The surface that this minibinder covered on hypoxanthine-guanine phosphoribosyltransferase, a purine salvage enzyme, here from Betaproteobacteria, was made of an exposed helix, the strand beside it and the loops around them. The binder itself was a pair of helices, 67 residues in all. Every structure and binding outcome below was computed rather than measured.

Target sequence: MFAQHRQRAKEILKKTELIHDTQAVQAAVSRVAAELNRRFDQPDETAFPLVLGVMGGAVIFTGQLLPQLTFPLEYDYIHVSRYGDDDKGGQLQWKVIPRQNVRDRTVIVLDDILDEGETLAEVKQRLLSMGARDVVLAVFADKQIDKKKAVEADVVGLTVPNKFVIGFGMDTHGYWRNLPEIRAVKSVG

Starting binder: HYTPEEIRRRMAQDRFLLAELYAILGYLREDRADNAGENDDAYDAMIQAVLNLINYIQQQLRELAAQ

Structure prediction before any mutation:
Amino acid sequence: MFAQHRQRAKEILKKTELIHDTQAVQAAVSRVAAELNRRFDQPDETAFPLVLGVMGGAVIFTGQLLPQLTFPLEYDYIHVSRYGDDDKGGQLQWKVIPRQNVRDRTVIVLDDILDEGETLAEVKQRLLSMGARDVVLAVFADKQIDKKKAVEADVVGLTVPNKFVIGFGMDTHGYWRNLPEIRAVKSVG
Amino acid sequence: HYTPEEIRRRMAQDRFLLAELYAILGYLREDRADNAGENDDAYDAMIQAVLNLINYIQQQLRELAAQ
């Protein structure tokens, strides 16, 4: 059983192409940190941001980003899903809510990839409806798709083509979150 | 203050997330060993990132259990 999973994962990897090497990935994390520090590590800044990691793919990005931030912050995570996978009109469900009150706070939401933006748009709107003063969307990767996204990220580490990508927390069927680089799965027959 | 139901729900989700983090950590350590000498620093940074989040969640569980 596990030998079949190992073999399948290896076959998937053979059918990928490198998009961003390890150096590019690390530079992207530093770029997000630098921009957040520029915004929030200022002598006249009074915000005490709440940083919310969107759990799943953003685990590694979040864990590498946080130690590079130089301003006071509070951290928590959220876990959200939609009711009914293919159901149009599915509602966003908070499986894990933040411990902290978001009212009158700057909230920085961290996610691994902005694809169509539907989930992050609903997270942002929900946080604003709960009274957050401001919501900053910081993503590791911005996918270049051929349509207008539901929301744009405020801070972006790097861009990826309109392909299915894996690595640095992003998976295919649970595989390859652990790659230190970003690869795209090739279209195969 | 959280209600007892909210505490139980958060603790159950925290335990679920810990299981996922431990699985990711295991894959990272295995892949690092399989690629020794190649991208060692990147793997170590990823391992440390996961360990940091494990520690955060474990501390949260201890705090919730004390309520």

Each mutant was made from the best binder so far, the incumbent, and compared with it. The starting design held that role first, although it could not be placed on the target with confidence.

Y56K+E63Y, both in the binder's second helix, seemed inconsequential for predicted binding. One edit traded an aromatic ring for a positive charge, and the other traded a negative charge for a ring. The placement remained uncertain, leaving no contacts to interpret, and the incumbent stayed.

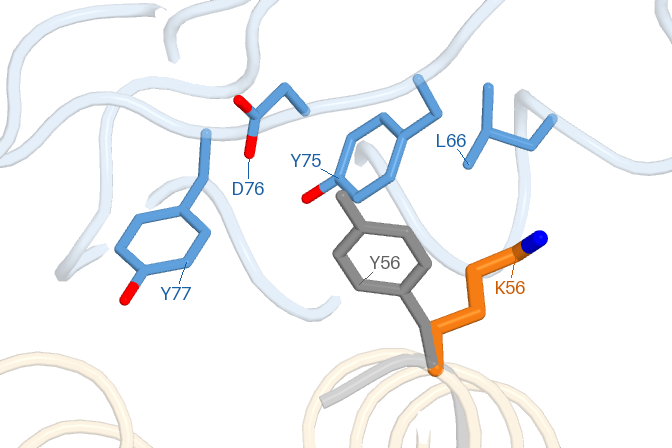
Y56K near target L66, Y75, D76 and Y77, with the old side chain in gray, the new one in orange and target residues in blue. Here and below, any dashes link polar atoms that lie close in one sampled model; the text follows the consensus of the predictions, so the two can differ.

With V50Y+E63Q, the binder was expected to bind less tightly. The pair added bulk and removed a charge on the second helix, but without a reliable complex neither edit could be blamed.

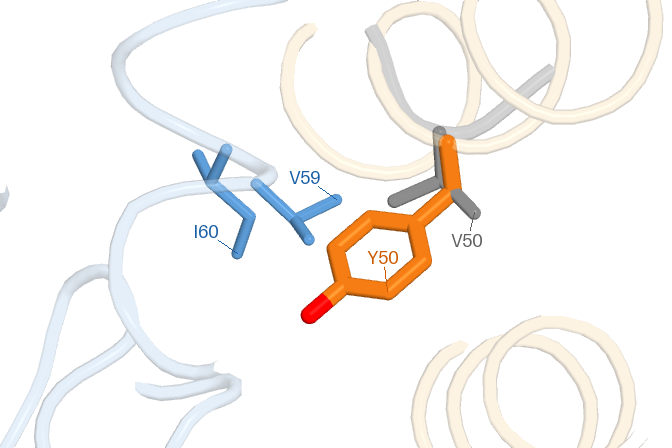
V50Y beside target V59 and I60.

The model suggested that E30Q+A42S left affinity lower than before. The first helix lost an acid, and a small side chain on the second became polar. No settled arrangement emerged to explain the drop.

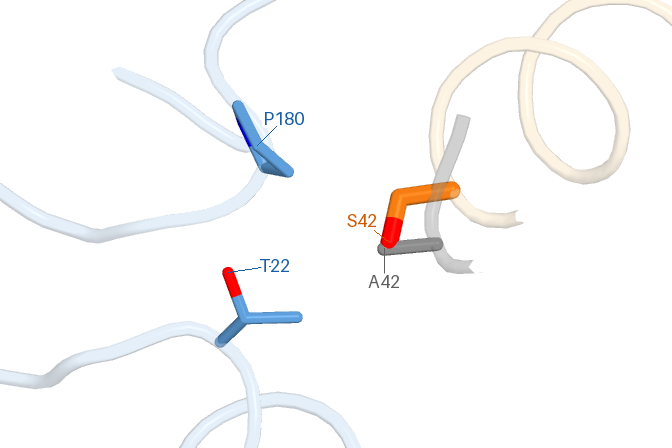
A42S with target T22 and P180.

What L17M+A42D produced was weaker predicted binding. A flexible methionine replaced a branched leucine on the first helix, while the second gained a negative charge. Where either would meet the target was still unclear.

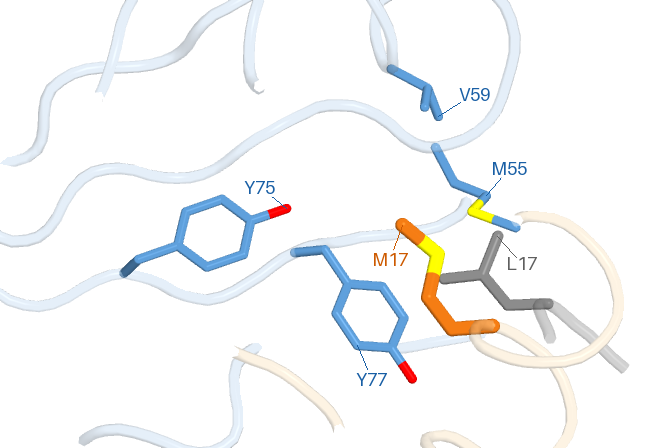
L17M among target M55, V59, Y75 and Y77.

E30F+A49V appeared unfavorable to modelled binding. Both helices became more hydrophobic, yet extra nonpolar surface at these two positions did not give the binder a definite seat.

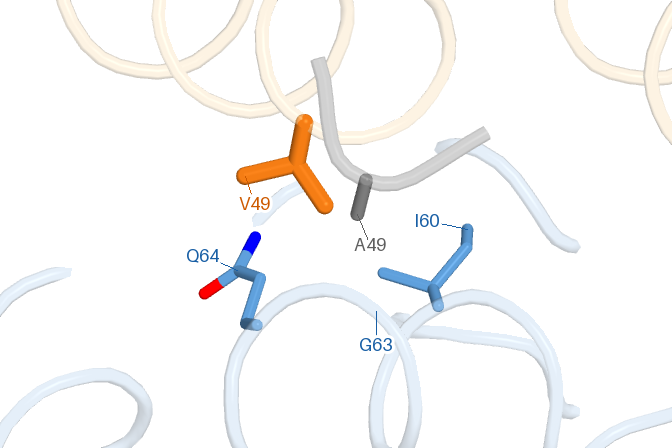
A49V near target I60, G63 and Q64.

With A49R+I57A, looser binding was expected. The second helix gained a long, charged side chain and lost most of a hydrophobic one. Again there were no trustworthy contacts to account for the result.

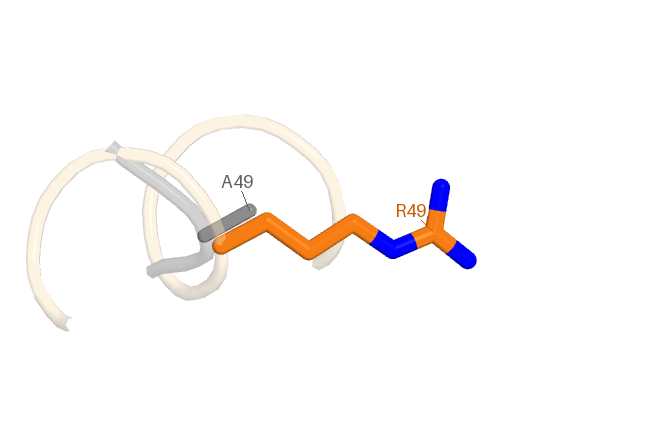
A49R, with the old binder laid onto the new pose and no target residue close enough to draw.

The model suggested that D34E left affinity about where it was. Glutamate reaches one carbon farther than aspartate, and from the end of the first helix it formed a salt bridge with target R6. An identifiable contact was not enough to displace the starting design.

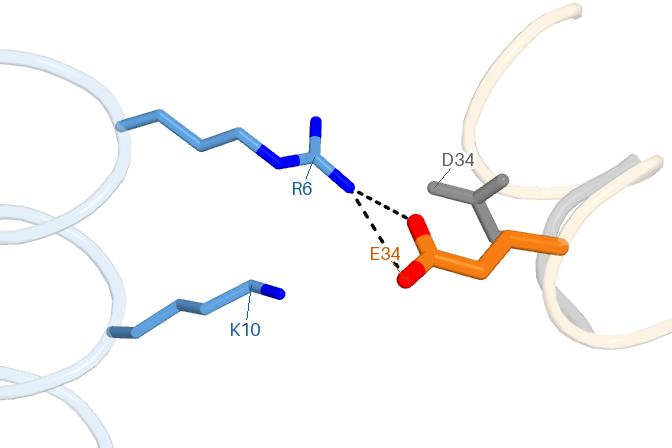
D34E with target R6 and K10.

What L17F produced was far tighter predicted binding, and this mutant became the incumbent. The binder now had a well-defined position, with the new ring on its first helix resting against target M55, V59 and Y77. Phenylalanine offers a broader, flatter face than leucine, which probably suited this patch of nonpolar and aromatic side chains. Since the edit came alone, the gain belonged to it.

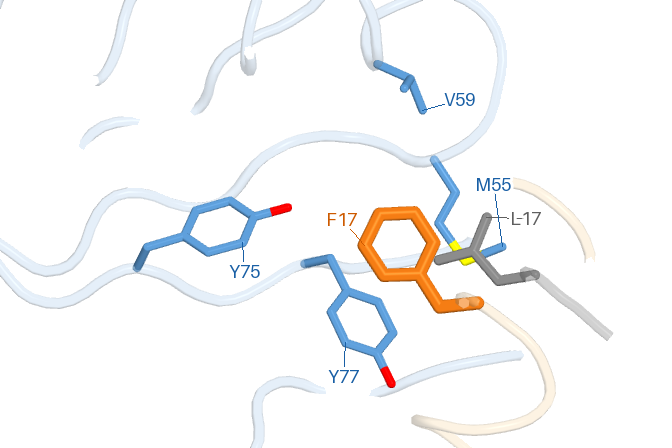
L17F among target M55, V59, Y75 and Y77.

R10T+F16S, placed in the new incumbent, seemed to matter little for predicted binding and was not kept. Binder R10 had leaned on target R99 and hydrogen bonded to its backbone, at the price of bringing two positive charges together; threonine only grazed it. Serine gave up the contacts that binder F16 had made with target M55 and H79. Binder E20 also lost a hydrogen bond to the backbone of target G56, and binder I24 lost touch with target I60. Relief from charge repulsion may have offset these losses.

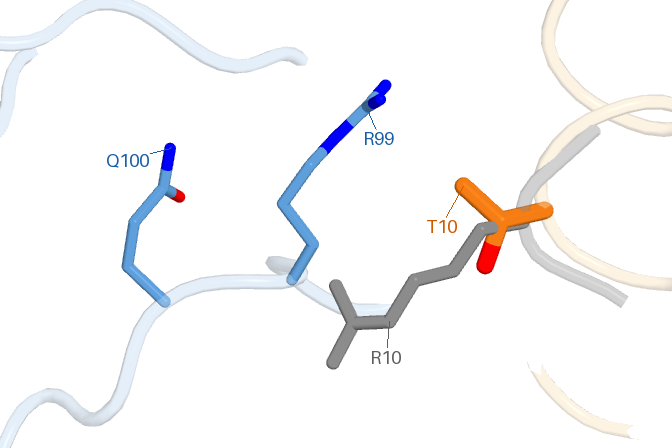
R10T beside target R99 and Q100.

With D14Q+A42Q, the binder was expected to bind far less tightly, and its placement became uncertain again. Binder D14, on the first helix, had formed a salt bridge with target R99 and hydrogen bonds with target Y77, whereas binder A42 had only brushed target T22 and P180. Neutral glutamine cannot make that salt bridge, a plausible cause of the decline, though crowding at position 42 could also have contributed.

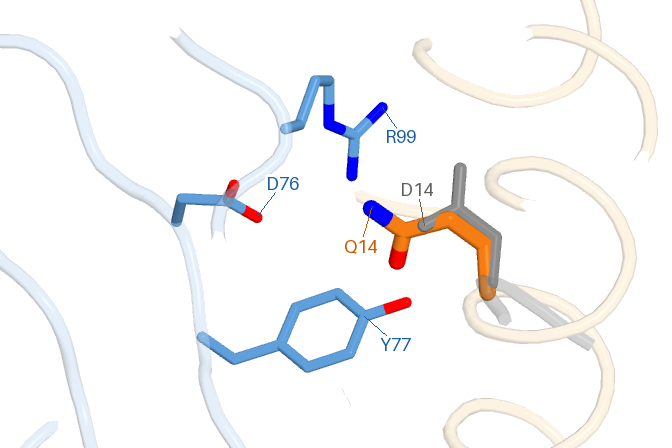
D14Q, with the mutant laid onto the earlier design's pose, near target D76, Y77 and R99.

The model suggested that R10Y+D31A left affinity higher than before, and both first-helix edits joined L17F in the incumbent. Tyrosine still lay against target R99, without arginine's hydrogen bond to the backbone but also without its repelling charge. An aromatic face is often a good partner for arginine. Alanine stayed in contact with target N178 while giving up aspartate's hydrogen bond. Removing either charge might have helped, and the two effects were not separated.

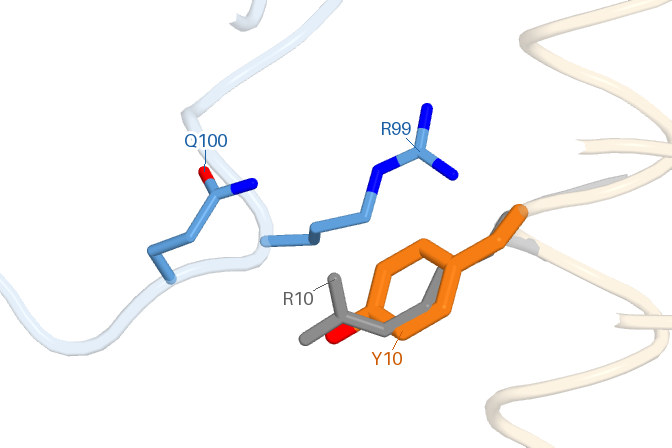
R10Y beside target R99 and Q100.

What F16Y+F17L produced was weaker computed binding. Binder Y16 left target M55 for target H79 and V96, hydrogen bonding to the histidine. Leucine at binder position 17 still touched target M55 and Y77 but no longer reached V59, and binder Q13 lost its backbone hydrogen bond with target Y77. The result agreed with the earlier benefit of a ring at 17, although F16Y may have shared the blame.

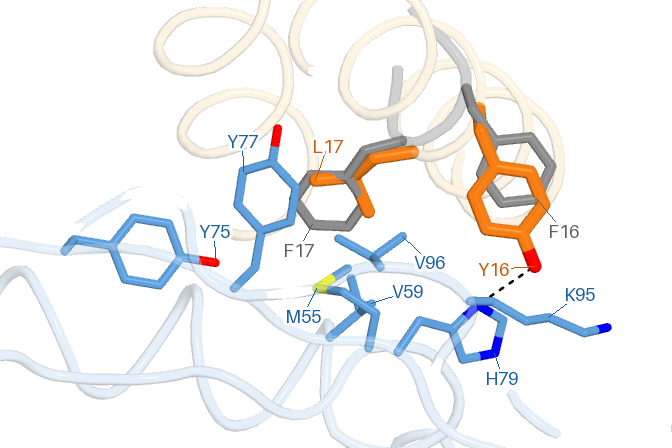
F16Y+F17L with target M55, V59, Y77, H79 and V96.

Q13V+Y27F seemed unfavorable to predicted binding. Valine preserved the contact with target V96 and the backbone hydrogen bond with target Y77, while phenylalanine preserved both the packing and the backbone hydrogen bond at target N178. Two first-helix side chains had lost polar groups, but the unchanged contacts did not explain the cost.

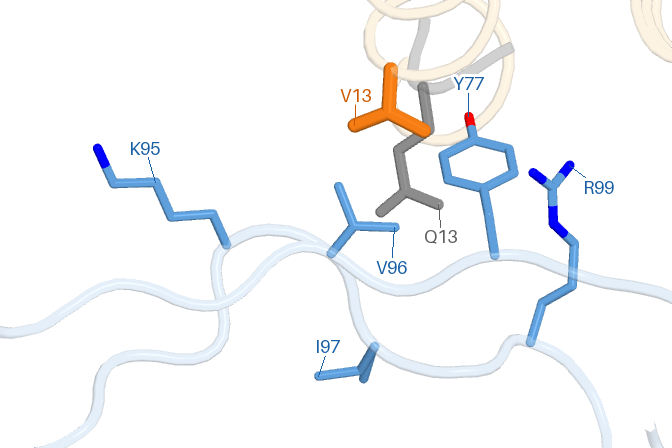
Q13V near target Y77, V96 and R99.

With L64K, the binder was expected to bind about as tightly, so the incumbent stood. Near the end of the second helix, a leucine that had skimmed target R99 became a positive charge close to it. Meanwhile, binder Y10 and Q13 gained hydrogen bonds with that same arginine, perhaps balancing the repulsion.

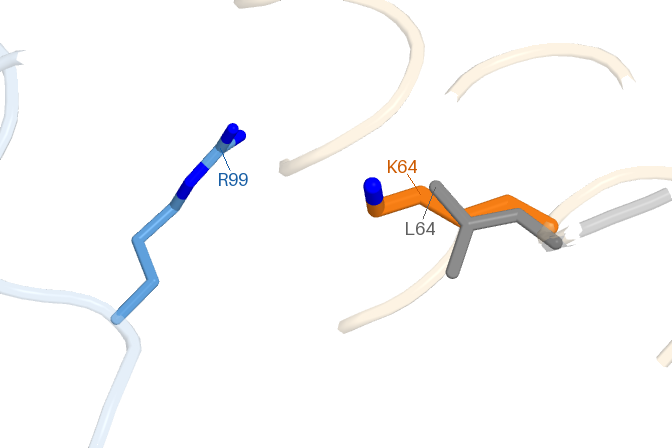
L64K beside target R99.

The model suggested that L21F+E30R left affinity far lower than before. Reversing the charge at binder position 30 broke a salt bridge with target R6 and left the new arginine without a lasting partner. The larger ring at binder position 21 reached target M55 as well as V59, but it seemed to jostle its neighbors on the first helix: F17 shifted from target V59 toward H79, F16 lost target M55, and Q13 lost its backbone hydrogen bond with target Y77. Crowding, charge reversal or both could have been responsible.

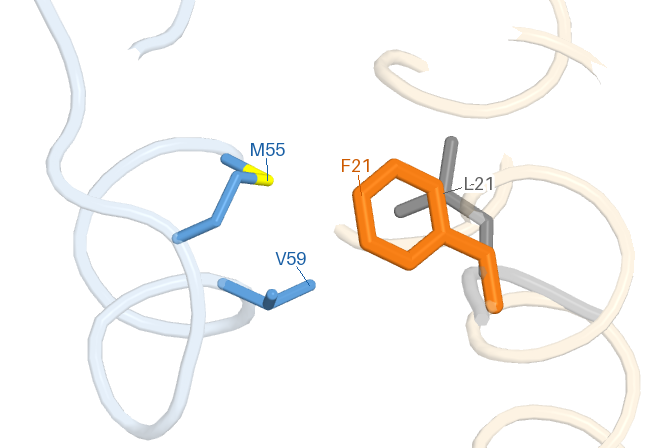
L21F with target M55 and V59.

What Y27Q+Y56I produced was tighter predicted binding, and both edits entered the incumbent. Glutamine kept the backbone hydrogen bond with target N178 but lacked the ring's packing there. Isoleucine still rested on target Y75, without tyrosine's hydrogen bond to that residue's backbone. Elsewhere, binder I24 gained contact with target R177, and binder N52 formed a hydrogen bond to the backbone of target G63. One or both smaller side chains may have let the helices settle more snugly.

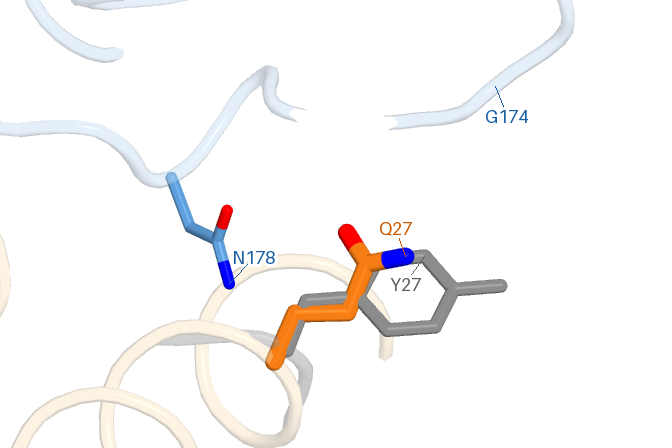
Y27Q near target G174 and N178.

N39L, in the loop joining the binder's helices, appeared neutral for modelled binding and was left out. Asparagine had touched target P180, whereas leucine touched target T22, and binder Q27 picked up a hydrogen bond to the backbone of target G174. It looked like a roughly even trade.

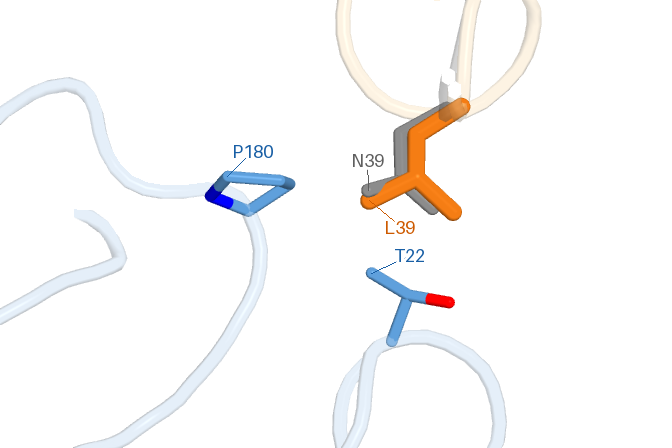
N39L with target T22 and P180.

With V50L, binding was expected to stay much the same, and the incumbent was retained. Valine had scarcely reached target V59 and I60. The longer leucine made firmer contact with target I60, but binder I24 lost its hold on target V59, possibly cancelling the gain.

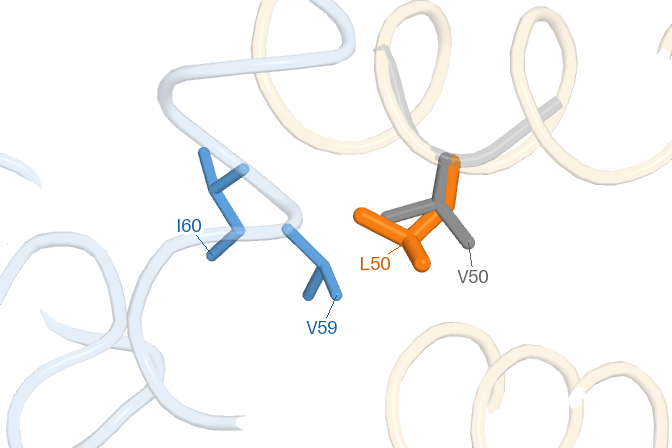
V50L beside target V59 and I60.

The best design overall carried R10Y+L17F+Y27Q+D31A+Y56I. It was predicted to bind far better than the start, through a confidently modelled interface.

Final binder: HYTPEEIRRYMAQDRFFLAELYAILGQLREARADNAGENDDAYDAMIQAVLNLINIIQQQLRELAAQ

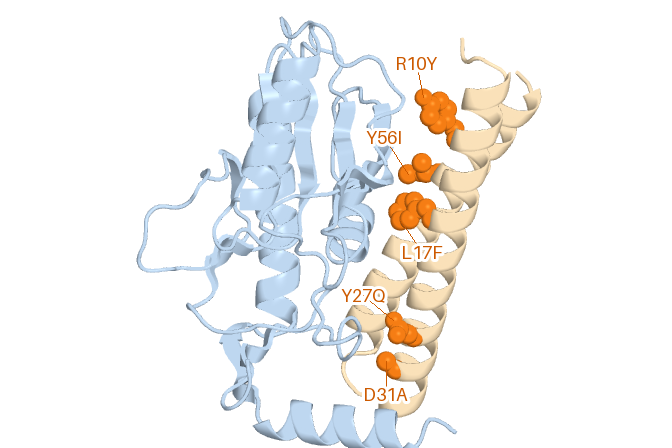
The whole final complex, with the target in pale blue, the binder in pale orange and the side chains that differ from the start as orange spheres.

The predictions favored, most clearly, phenylalanine at binder position 17 against target M55, V59 and Y77. Aliphatic side chains extended that nonpolar contact: binder L21, I24 and L28 covered target V59 and I60, binder M46 met target I60, F168, L179 and P180, and binder L53, I56 and I57 lay along target Y75 and Y77. Around target R99, the favored arrangement was an acid at binder position 14 for the salt bridge and an uncharged ring at 10. Smaller side chains did well at binder positions 27 and 31, next to target N178, and at 56, although these edits and the one at 10 succeeded only in pairs.

The predictions argued against returning to leucine at binder position 17. The steepest losses came from mutants that neutralized binder D14 while enlarging A42, or enlarged binder L21 while reversing the charge of E30 opposite target R6. They therefore favored keeping those acids facing the target's arginines and avoiding extra bulk at binder positions 21 and 42.